Interviewer: What surface does the binder cover?

Designer: The target is a UspA domain-containing protein from an Acidobacteriota bacterium. The 75-residue minibinder pairs with the edge of a beta strand and covers a largely hydrophobic patch between that strand and a neighbouring helix. All structures and binding effects here are computed estimates, with no experimental test behind them.

Interviewer: The target sequence is: MVSLYLRQKRLLHRRDPVLHDRMIQPQNEEEGMAQQMRKPKRILVGLKTLENAVELTTLASRLGSRGASLILVHVIELPDNTALDAEVPDLEAAAQKILRAGESVARRSHLKARTLVLRAHSASYALLDELKEKKSDLAVLGYHHGRTLGEIVFGTTAKHVAEHSPCYVVFGIPPRK

The starting binder is: ERERVRFFDRGRRRAYVFVDEKGKVKPFIFYVNLFDDDDDDFDEEDAFKIIVFPSERAVDDADDFFFFFWRALYQ

Computed backbone of the complex, before any changes:
């Protein structure tokens, strides 16, 4: 397989190489590739915070095919010593608030959206199980970058999902200043 | 072991790919203005970052997925 990335390889020996814009816009190949690749139809969006609900659902809506369905998921992660059916009304209320914000974005984008609140002791395992059960084509999750400039730091949940997901995983990281 | 290659488009919409020693591409990193139509002069710290991890099954189609995300994010 010869790819655009392989044409860039002769610049790999330079520290942070600057590539010519025309070299990364393969217009003829881009048209053929877009027709070959099926746009995602079933997108799972993991929503953790109210702020991320808008951002990640917007991102998912831009990535989805026309008529794609979104499943908006919030995981209430409970300690191992807490029963999964414990009464946590504040957490449930927060979950619904987050999911309603995501639904509003999906509606504005004319996409079908369903919401789901999961309770689990491990958010990563719950998300992976859901991706497999729903046969998702794409996962869209949130993450915060670390303080180290130019570097991306993943927590254990994000790393586990990225390593074990049955589909492509997209992490959206908002700017912080 | 992994090397990072940077991609630029018109001096703005940046992408990064990681290439392992076998030439396999992962992950993809994109810098975008998700909500702002004016993206003339923003830097990496002010951009919404999008990191794409390929499925292990889809290694042969890495070019198709990169161009899909590129088109979806920068059109």
């Amino acid at each position: 397989m010869v790819s655009l990335y392989l044409r860039q390889k002769r610049l790999l020996h330079r520290r942070d190489p600057v590539l010519h814009d025309r070299m990364i816009q393969p217009q003829n190949e881009e048209e053929g590739m877009a027709q070959q690749m099926r746009k995602p139809k079933r997108i799972l969006v993991g929503l953790k915070t109210l702020e991320n609900a808008v951002e990640l659902t917007t991102l998912a809506s831009r990535l989805g095919s026309r008529g794609a369905s979104l499943i908006l998921v919030h995981v209430i992660e409970l300690p191992d010593n807490t029963a999964l059916d414990a009464e946590v009304p504040d957490l449930e209320a927060a979950a619904q608030k987050i999911l309603r914000a995501g639904e509003s974005v999906a509606r504005r984008s004319h996409l079908k959206a369903r919401t789901l609140v999961l309770r689990a002791h491990s958010a990563s395992y719950a998300l992976l199980d859901e991706l497999k059960e729903k046969k998702s084509d794409l996962a869209v999750l949130g993450y915060h970058h670390g303080r180290t400039l130019g570097e991306i730091v993943f927590g254990t949940t994000a790393k586990h999902v990225a390593e074990h997901s049955p589909c492509y995983v997209v992490f959206g990281i908002p700017p912080r200043k | 072991e992994r090397e990072r290659v940077r991609f630029f488009d018109r001096g703005r919409r940046r992408a990064y790919v990681f290439v392992d020693e076998k030439g396999k591409v992962k992950p993809f990193i994109f810098y975008v203005n998700l909500f702002d139509d004016d993206d003339d002069d923003f830097d990496e710290e002010d951009a919404f970052k999008i990191i794409v991890f390929p499925s292990e099954r889809a290694v042969d189609d890495a070019d198709d997925f990169f161009f899909f995300f590129w088109r979806a994010l920068y059109q």

Substitutions are always in the binder, and the residues they contact are the target's. What about the first step, arginine 10 to asparagine with alanine 47 to phenylalanine?

Designer: Arg10 grazes Gln25, and Ala47 grazes Ile173 and Pro175. The modelled interaction gets weaker. Asn10 finds no partner, Phe47 adds bulk without better packing, and the binder shifts, losing contacts with Tyr5, Ile24 and Pro26.

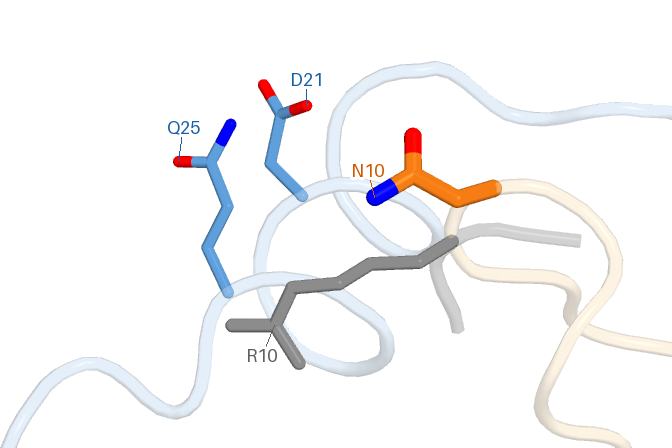
Arginine 10 to asparagine near target Asp21 and Gln25, with the old side chain gray, the new one orange and target residues blue. In every panel, a dashed line is a polar contact in that particular model; the text follows the consensus of the predictions, so the two can differ.

Interviewer: And phenylalanine 65 to isoleucine with phenylalanine 69 to valine?

Designer: In the binder's helix, Phe65 rests on Met37 and Tyr168, and Phe69 on Leu63, Tyr168 and Val170. This is expected to hurt. Ile65 keeps its partners, but Val69 only brushes Leu63, and binder Phe53 loses its backbone hydrogen bond to Val169. Valine may be too short to fill this hydrophobic space.

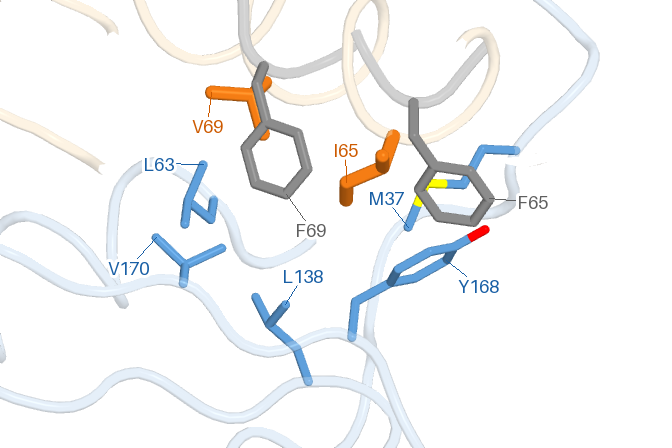
Phenylalanine 65 to isoleucine and phenylalanine 69 to valine, with target Met37, Leu63, Tyr168 and Val170.

Interviewer: What about serine 55 to proline with phenylalanine 65 to glutamine?

Designer: Loop residue Ser55 touches Cys167 and Tyr168, while Phe65 lies on Met37 and Tyr168. The pair is predicted to be tolerated, so the starting design remains the current lead. Pro55 adds Pro166, Gln65 keeps its partners, and binder Glu56 hydrogen-bonds to His164 and Ser165. Lost packing elsewhere on Met37 and Tyr168 may offset that.

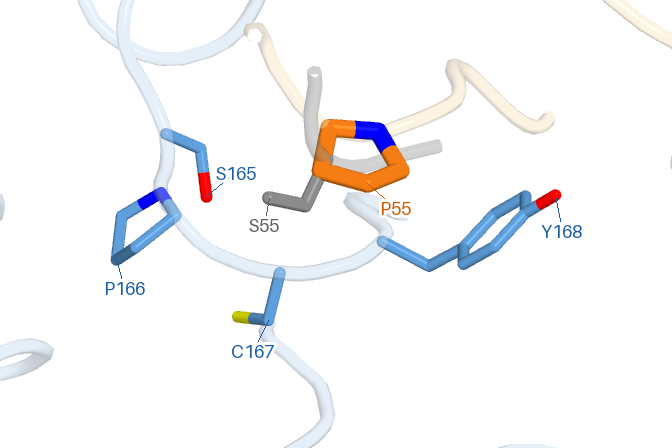
Serine 55 to proline beside target Pro166, Cys167 and Tyr168.

Interviewer: Valine 25 to leucine with valine 52 to threonine?

Designer: Val25 touches Tyr5, and Val52, on the pairing strand, sits against Tyr168 and Val170. The modelled interaction gets much weaker, with no reliable placement of the binder. Burying threonine's hydroxyl could be costly, though either substitution might be responsible.

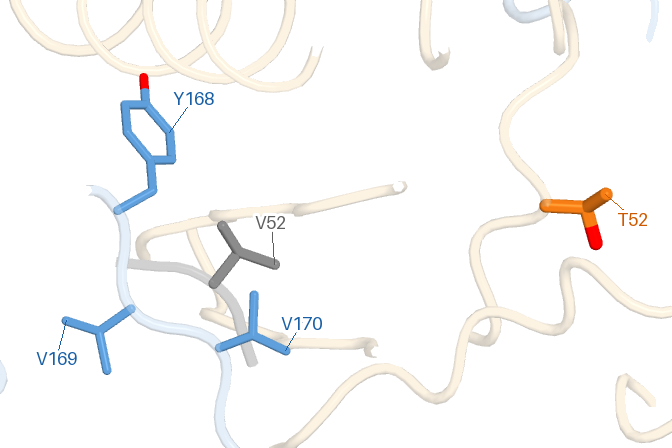
Valine 52 to threonine, laid onto the earlier pose, with target Tyr168, Val169 and Val170.

Interviewer: How about isoleucine 51 to valine with serine 55 to proline?

Designer: Ile51 contacts Phe154 and Ile173 and makes a backbone hydrogen bond with Phe171; Ser55 touches Cys167 and Tyr168. The modelled interaction gets stronger, making this the current lead. Val51 keeps only the backbone bond, Pro55 reaches Pro166, and binder Glu56 again engages His164 and Ser165. Proline may steady the loop, but neither substitution is tested alone.

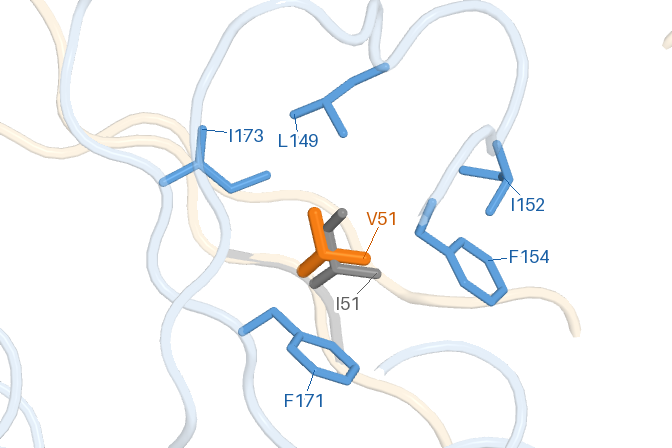
Isoleucine 51 to valine near target Phe154, Phe171 and Ile173.

Interviewer: Next, alanine 47 to lysine with aspartate 63 to glutamate?

Designer: Ala47 skims Ile173 and Pro175, and Asp63 now hydrogen-bonds to the backbone of Met1, Val2 and Ser3. This is predicted to be advantageous, and both are kept. Yet Lys47 still only skims, and Glu63 lets go of the target. The gain may come from repositioning: binder Phe28 meets Tyr168, binder Phe48 meets Pro175, and binder Asn33 bonds to Arg62, although the His164 contact goes.

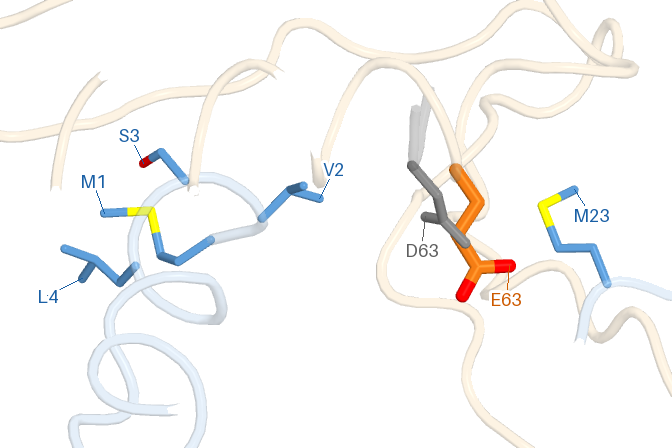
Aspartate 63 to glutamate near target Met1, Val2 and Ser3.

Interviewer: And proline 27 to lysine with phenylalanine 68 to tyrosine?

Designer: Pro27 has no lasting contact, while Phe68 nestles against Met37, Lys39, Pro40 and Leu63. The step is expected to help, and both join the current lead. Tyr68 keeps that packing and hydrogen-bonds to the backbone of Leu63 and Ser65, while binder Asp61 bonds to Tyr168. A ring tipped with a hydroxyl plausibly suits this hydrophobic site edged by backbone, though Lys27 could contribute indirectly.

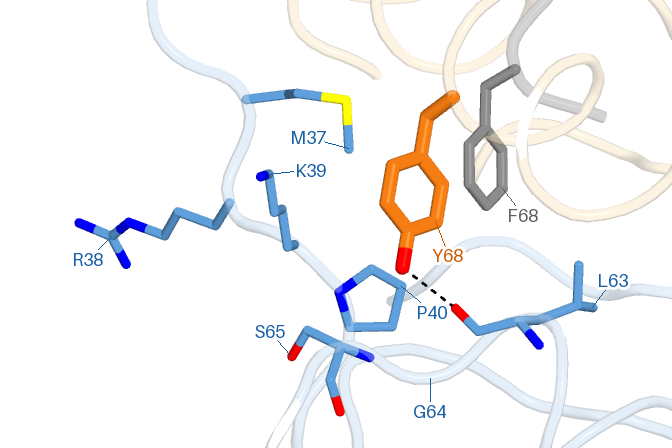
Phenylalanine 68 to tyrosine among target Met37, Lys39, Pro40, Leu63 and Ser65.

Interviewer: What of glutamate 63 to leucine with phenylalanine 67 to tyrosine?

Designer: In the current lead, Glu63 touches Tyr5 and Phe67 touches Ile24. The modelled interaction is about the same, so neither is kept. Leu63 has no partner, and Tyr67 bonds to the backbone of Asn28 and Glu29. Contacts with the target's N-terminal stretch vary between models, so they may count for little.

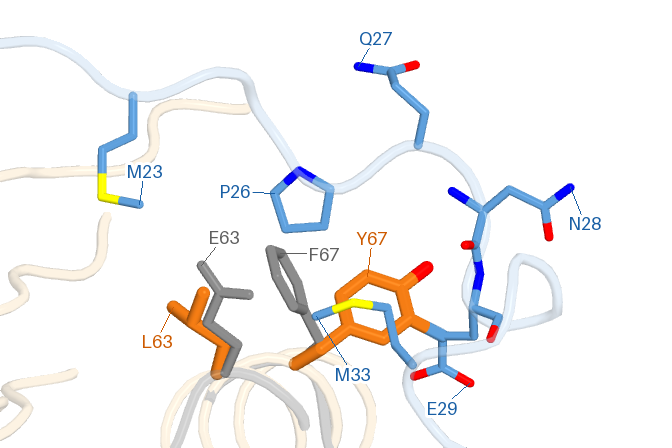
Glutamate 63 to leucine and phenylalanine 67 to tyrosine, with the old binder laid onto the new pose, near target Pro26, Asn28 and Glu29.

Interviewer: Phenylalanine 48 to aspartate with tryptophan 70 to arginine?

Designer: Phe48 covers Glu55 and the stretch from Gly172 to Pro175; Trp70 has no regular partner. These are predicted to be tolerated, but are not carried forward. Asp48 loses the packing and puts negative charge near Glu55, while Arg70 just brushes Ile24 and Pro26. The contacts don't explain why this costs so little.

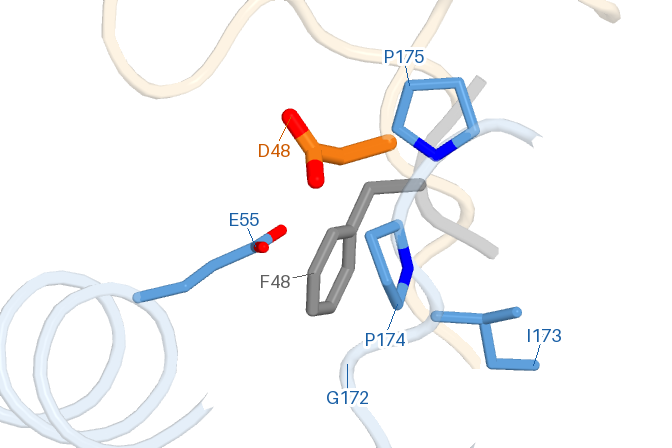
Phenylalanine 48 to aspartate beside target Glu55, Ile173, Pro174 and Pro175.

Interviewer: Then phenylalanine 8 to methionine with phenylalanine 67 to aspartate?

Designer: Phe8 makes no stable contact, and Phe67 touches Ile24. The pair is predicted to be damaging. Met8 reaches Leu6 and Asp67 bonds to Gln8, but binder Asp61, Tyr68 and Phe69 lose contacts with Tyr168, Ser65 and Leu138, respectively. The shift apparently trades central contacts for peripheral ones.

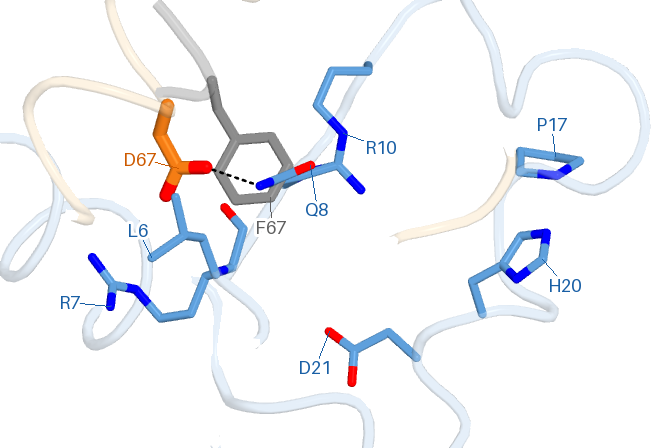
Phenylalanine 67 to aspartate near target Leu6, Arg7 and Gln8.

Interviewer: And phenylalanine 8 to methionine with phenylalanine 35 to methionine?

Designer: Phe8 is free, while Phe35 lies on Val54, Glu55 and Thr58 of the target's helix. The modelled interaction hardly changes, and the current lead stands. Met8 grazes His20, Met35 retains Glu55 and Thr58, and binder Leu34 loses its bond to Arg62. Methionine seems an adequate hydrophobic stand-in. The result also points toward Asp67 as the previous step's problem, without proving it.

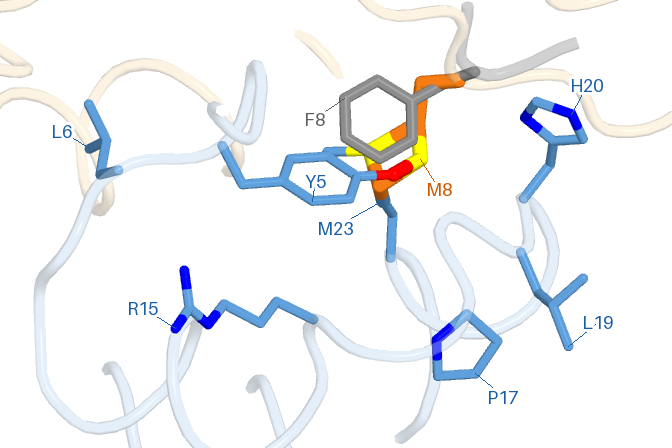
Phenylalanine 8 to methionine near target Leu6 and His20.

Interviewer: What about glutamate 3 to isoleucine with aspartate 9 to glutamate?

Designer: Neither old residue holds on to the target. The modelled interaction gets stronger, and both enter the current lead. The binder shifts, but neither new residue makes a lasting contact, so the contacts offer no explanation.

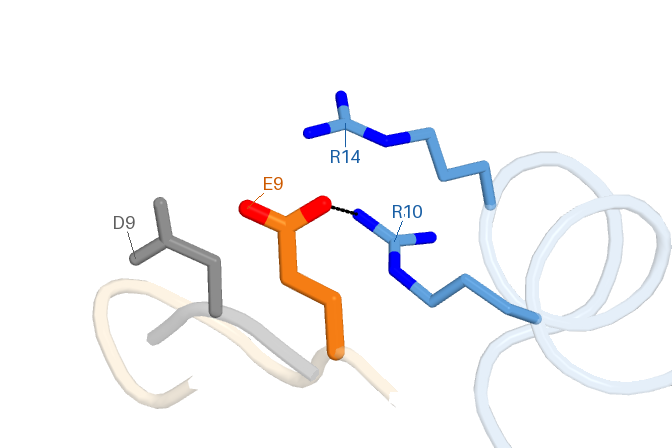
Aspartate 9 to glutamate with target Arg10 and Arg14.

Interviewer: Phenylalanine 28 to tyrosine with leucine 73 to isoleucine?

Designer: Phe28 skims Tyr168; Leu73 rests on Leu63 and makes a backbone hydrogen bond to Arg62. This is expected to hurt. Both replacements keep those contacts, though binder Leu34 leaves Leu59. Isoleucine's beta branch may suit the helix less well, but the cause is unclear.

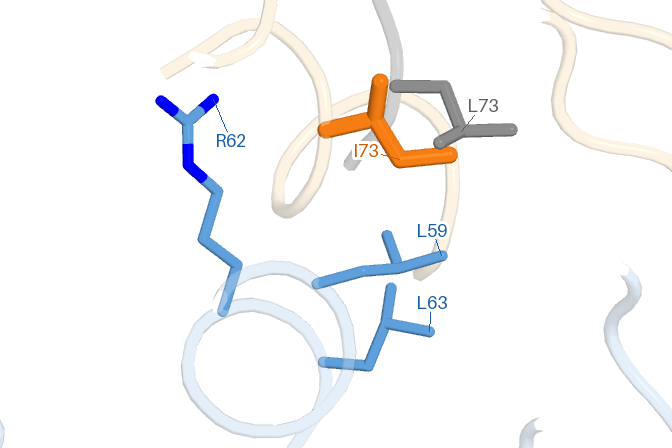
Leucine 73 to isoleucine beside target Leu59, Arg62 and Leu63.

Interviewer: How about valine 52 to alanine with tyrosine 68 to valine?

Designer: Val52 sits on Val170, and Tyr68 spans Met37, Lys39, Pro40 and Leu63 while bonding to target backbone. The modelled interaction gets weaker. Ala52 only grazes Val169 and Val170, and Val68 retains just Met37 and Lys39, without hydrogen bonds. Both smaller side chains probably leave space unfilled.

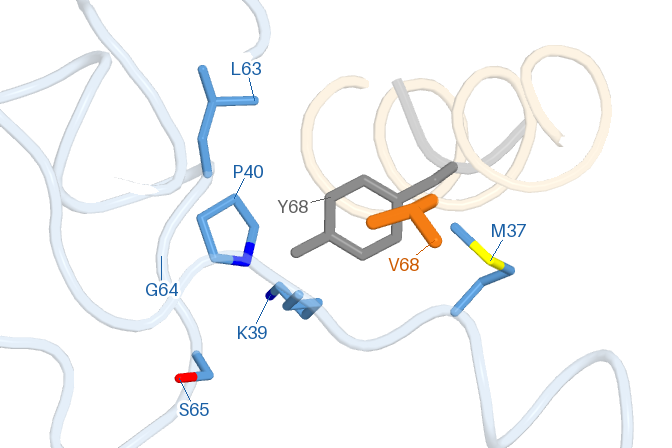
Tyrosine 68 to valine among target Met37, Lys39, Pro40, Leu63 and Ser65.

Interviewer: And arginine 10 to lysine with phenylalanine 67 to leucine?

Designer: Neither has a consistent partner in the current lead. The substitutions are predicted to be tolerated, and are not kept. Both replacements also stay free, which probably explains the indifference.

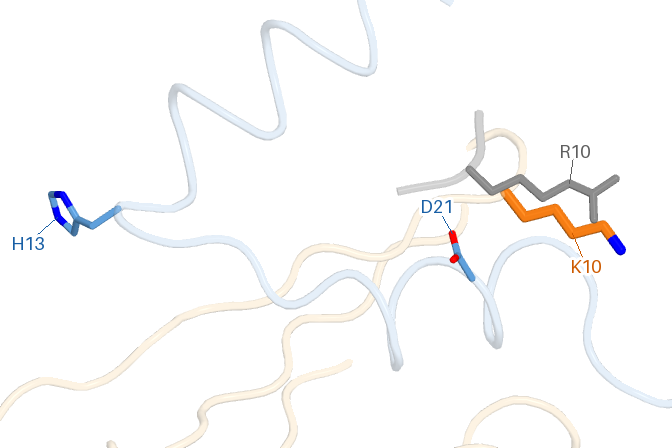
Arginine 10 to lysine with target His13 and Asp21.

Interviewer: Glutamate 9 to serine with phenylalanine 53 to threonine?

Designer: Glu9 is unengaged, while Phe53 contacts Ala162 and Phe171 and pairs with the backbone of Val169. The modelled interaction stays level, leaving the current lead in place. Ser9 stays free, and Thr53 loses Phe171 but keeps Ala162 and the pairing. The backbone may matter more here than the ring.

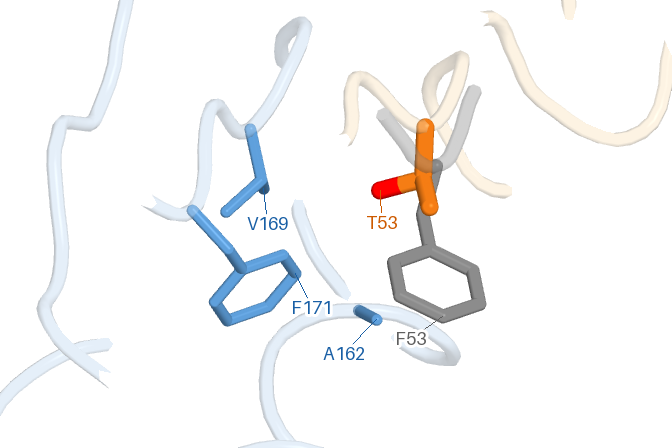
Phenylalanine 53 to threonine beside target Ala162, Val169 and Phe171.

Interviewer: What about phenylalanine 28 to asparagine with arginine 71 to isoleucine?

Designer: Phe28 brushes Tyr168, and Arg71 forms a salt bridge with Glu29. The step is predicted to be very damaging. Neither replacement holds the target, and binder Phe35, Asp61 and Phe65 lose contacts with Val54, Tyr168 and Met37, respectively. Losing the charge pair may matter, as may losing a ring that could support the binder's fold.

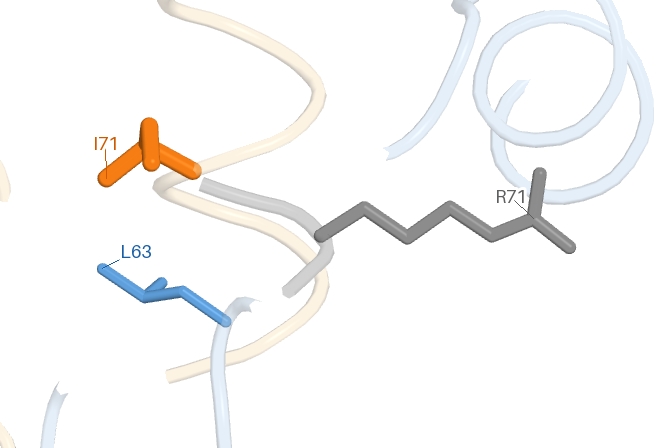
Arginine 71 to isoleucine, with the old binder laid onto the new pose, near target Leu63.

Interviewer: Which design comes out best?

Designer: The lead from step twelve, with a confidently modelled interface and a predicted interaction far stronger than the start's. It carries Ile3, Glu9, Lys27, Lys47, Val51, Pro55, Glu63 and Tyr68.

Its sequence is: ERIRVRFFERGRRRAYVFVDEKGKVKKFIFYVNLFDDDDDDFDEEDKFKIVVFPPERAVDDAEDFFFYFWRALYQ

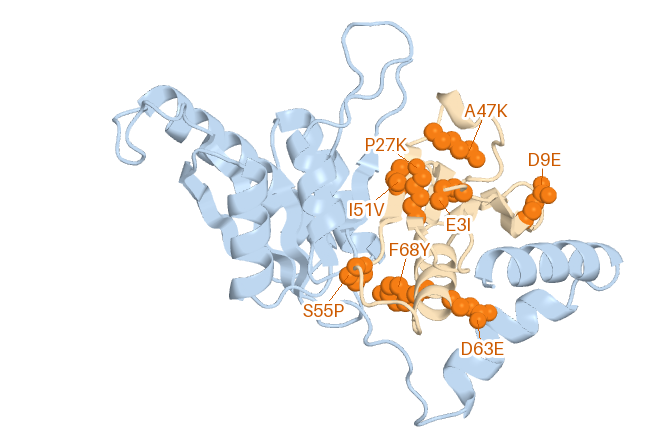
The final complex, with the target pale blue, the binder pale orange and side chains that differ from the start as orange spheres.

Interviewer: So what does this target want from a binder?

Designer: The predictions favor a strand whose positions 49, 51 and 53 pair with the backbone of target Ile173, Phe171 and Val169. Hydrophobic side chains fill in around it: binder Ile50 on Leu59, Val52 on Val170, and Leu34 and Phe35 along the target's helix, with Pro55 against Pro166 through Tyr168.

On the binder's helix, they favor Phe69 and Leu73 over target Leu63, Tyr68 for packing plus backbone hydrogen bonds, Asp61 toward target Tyr168, and Arg71 opposite target Glu29. The rings at binder positions 35, 48, 53 and 65 appear more replaceable.

Since every step pairs substitutions, individual blame is uncertain. Still, the predictions argue against shrinking binder positions 52, 68 and 69, making 52 polar, placing aspartate at 67, or removing Phe28 and Arg71 together.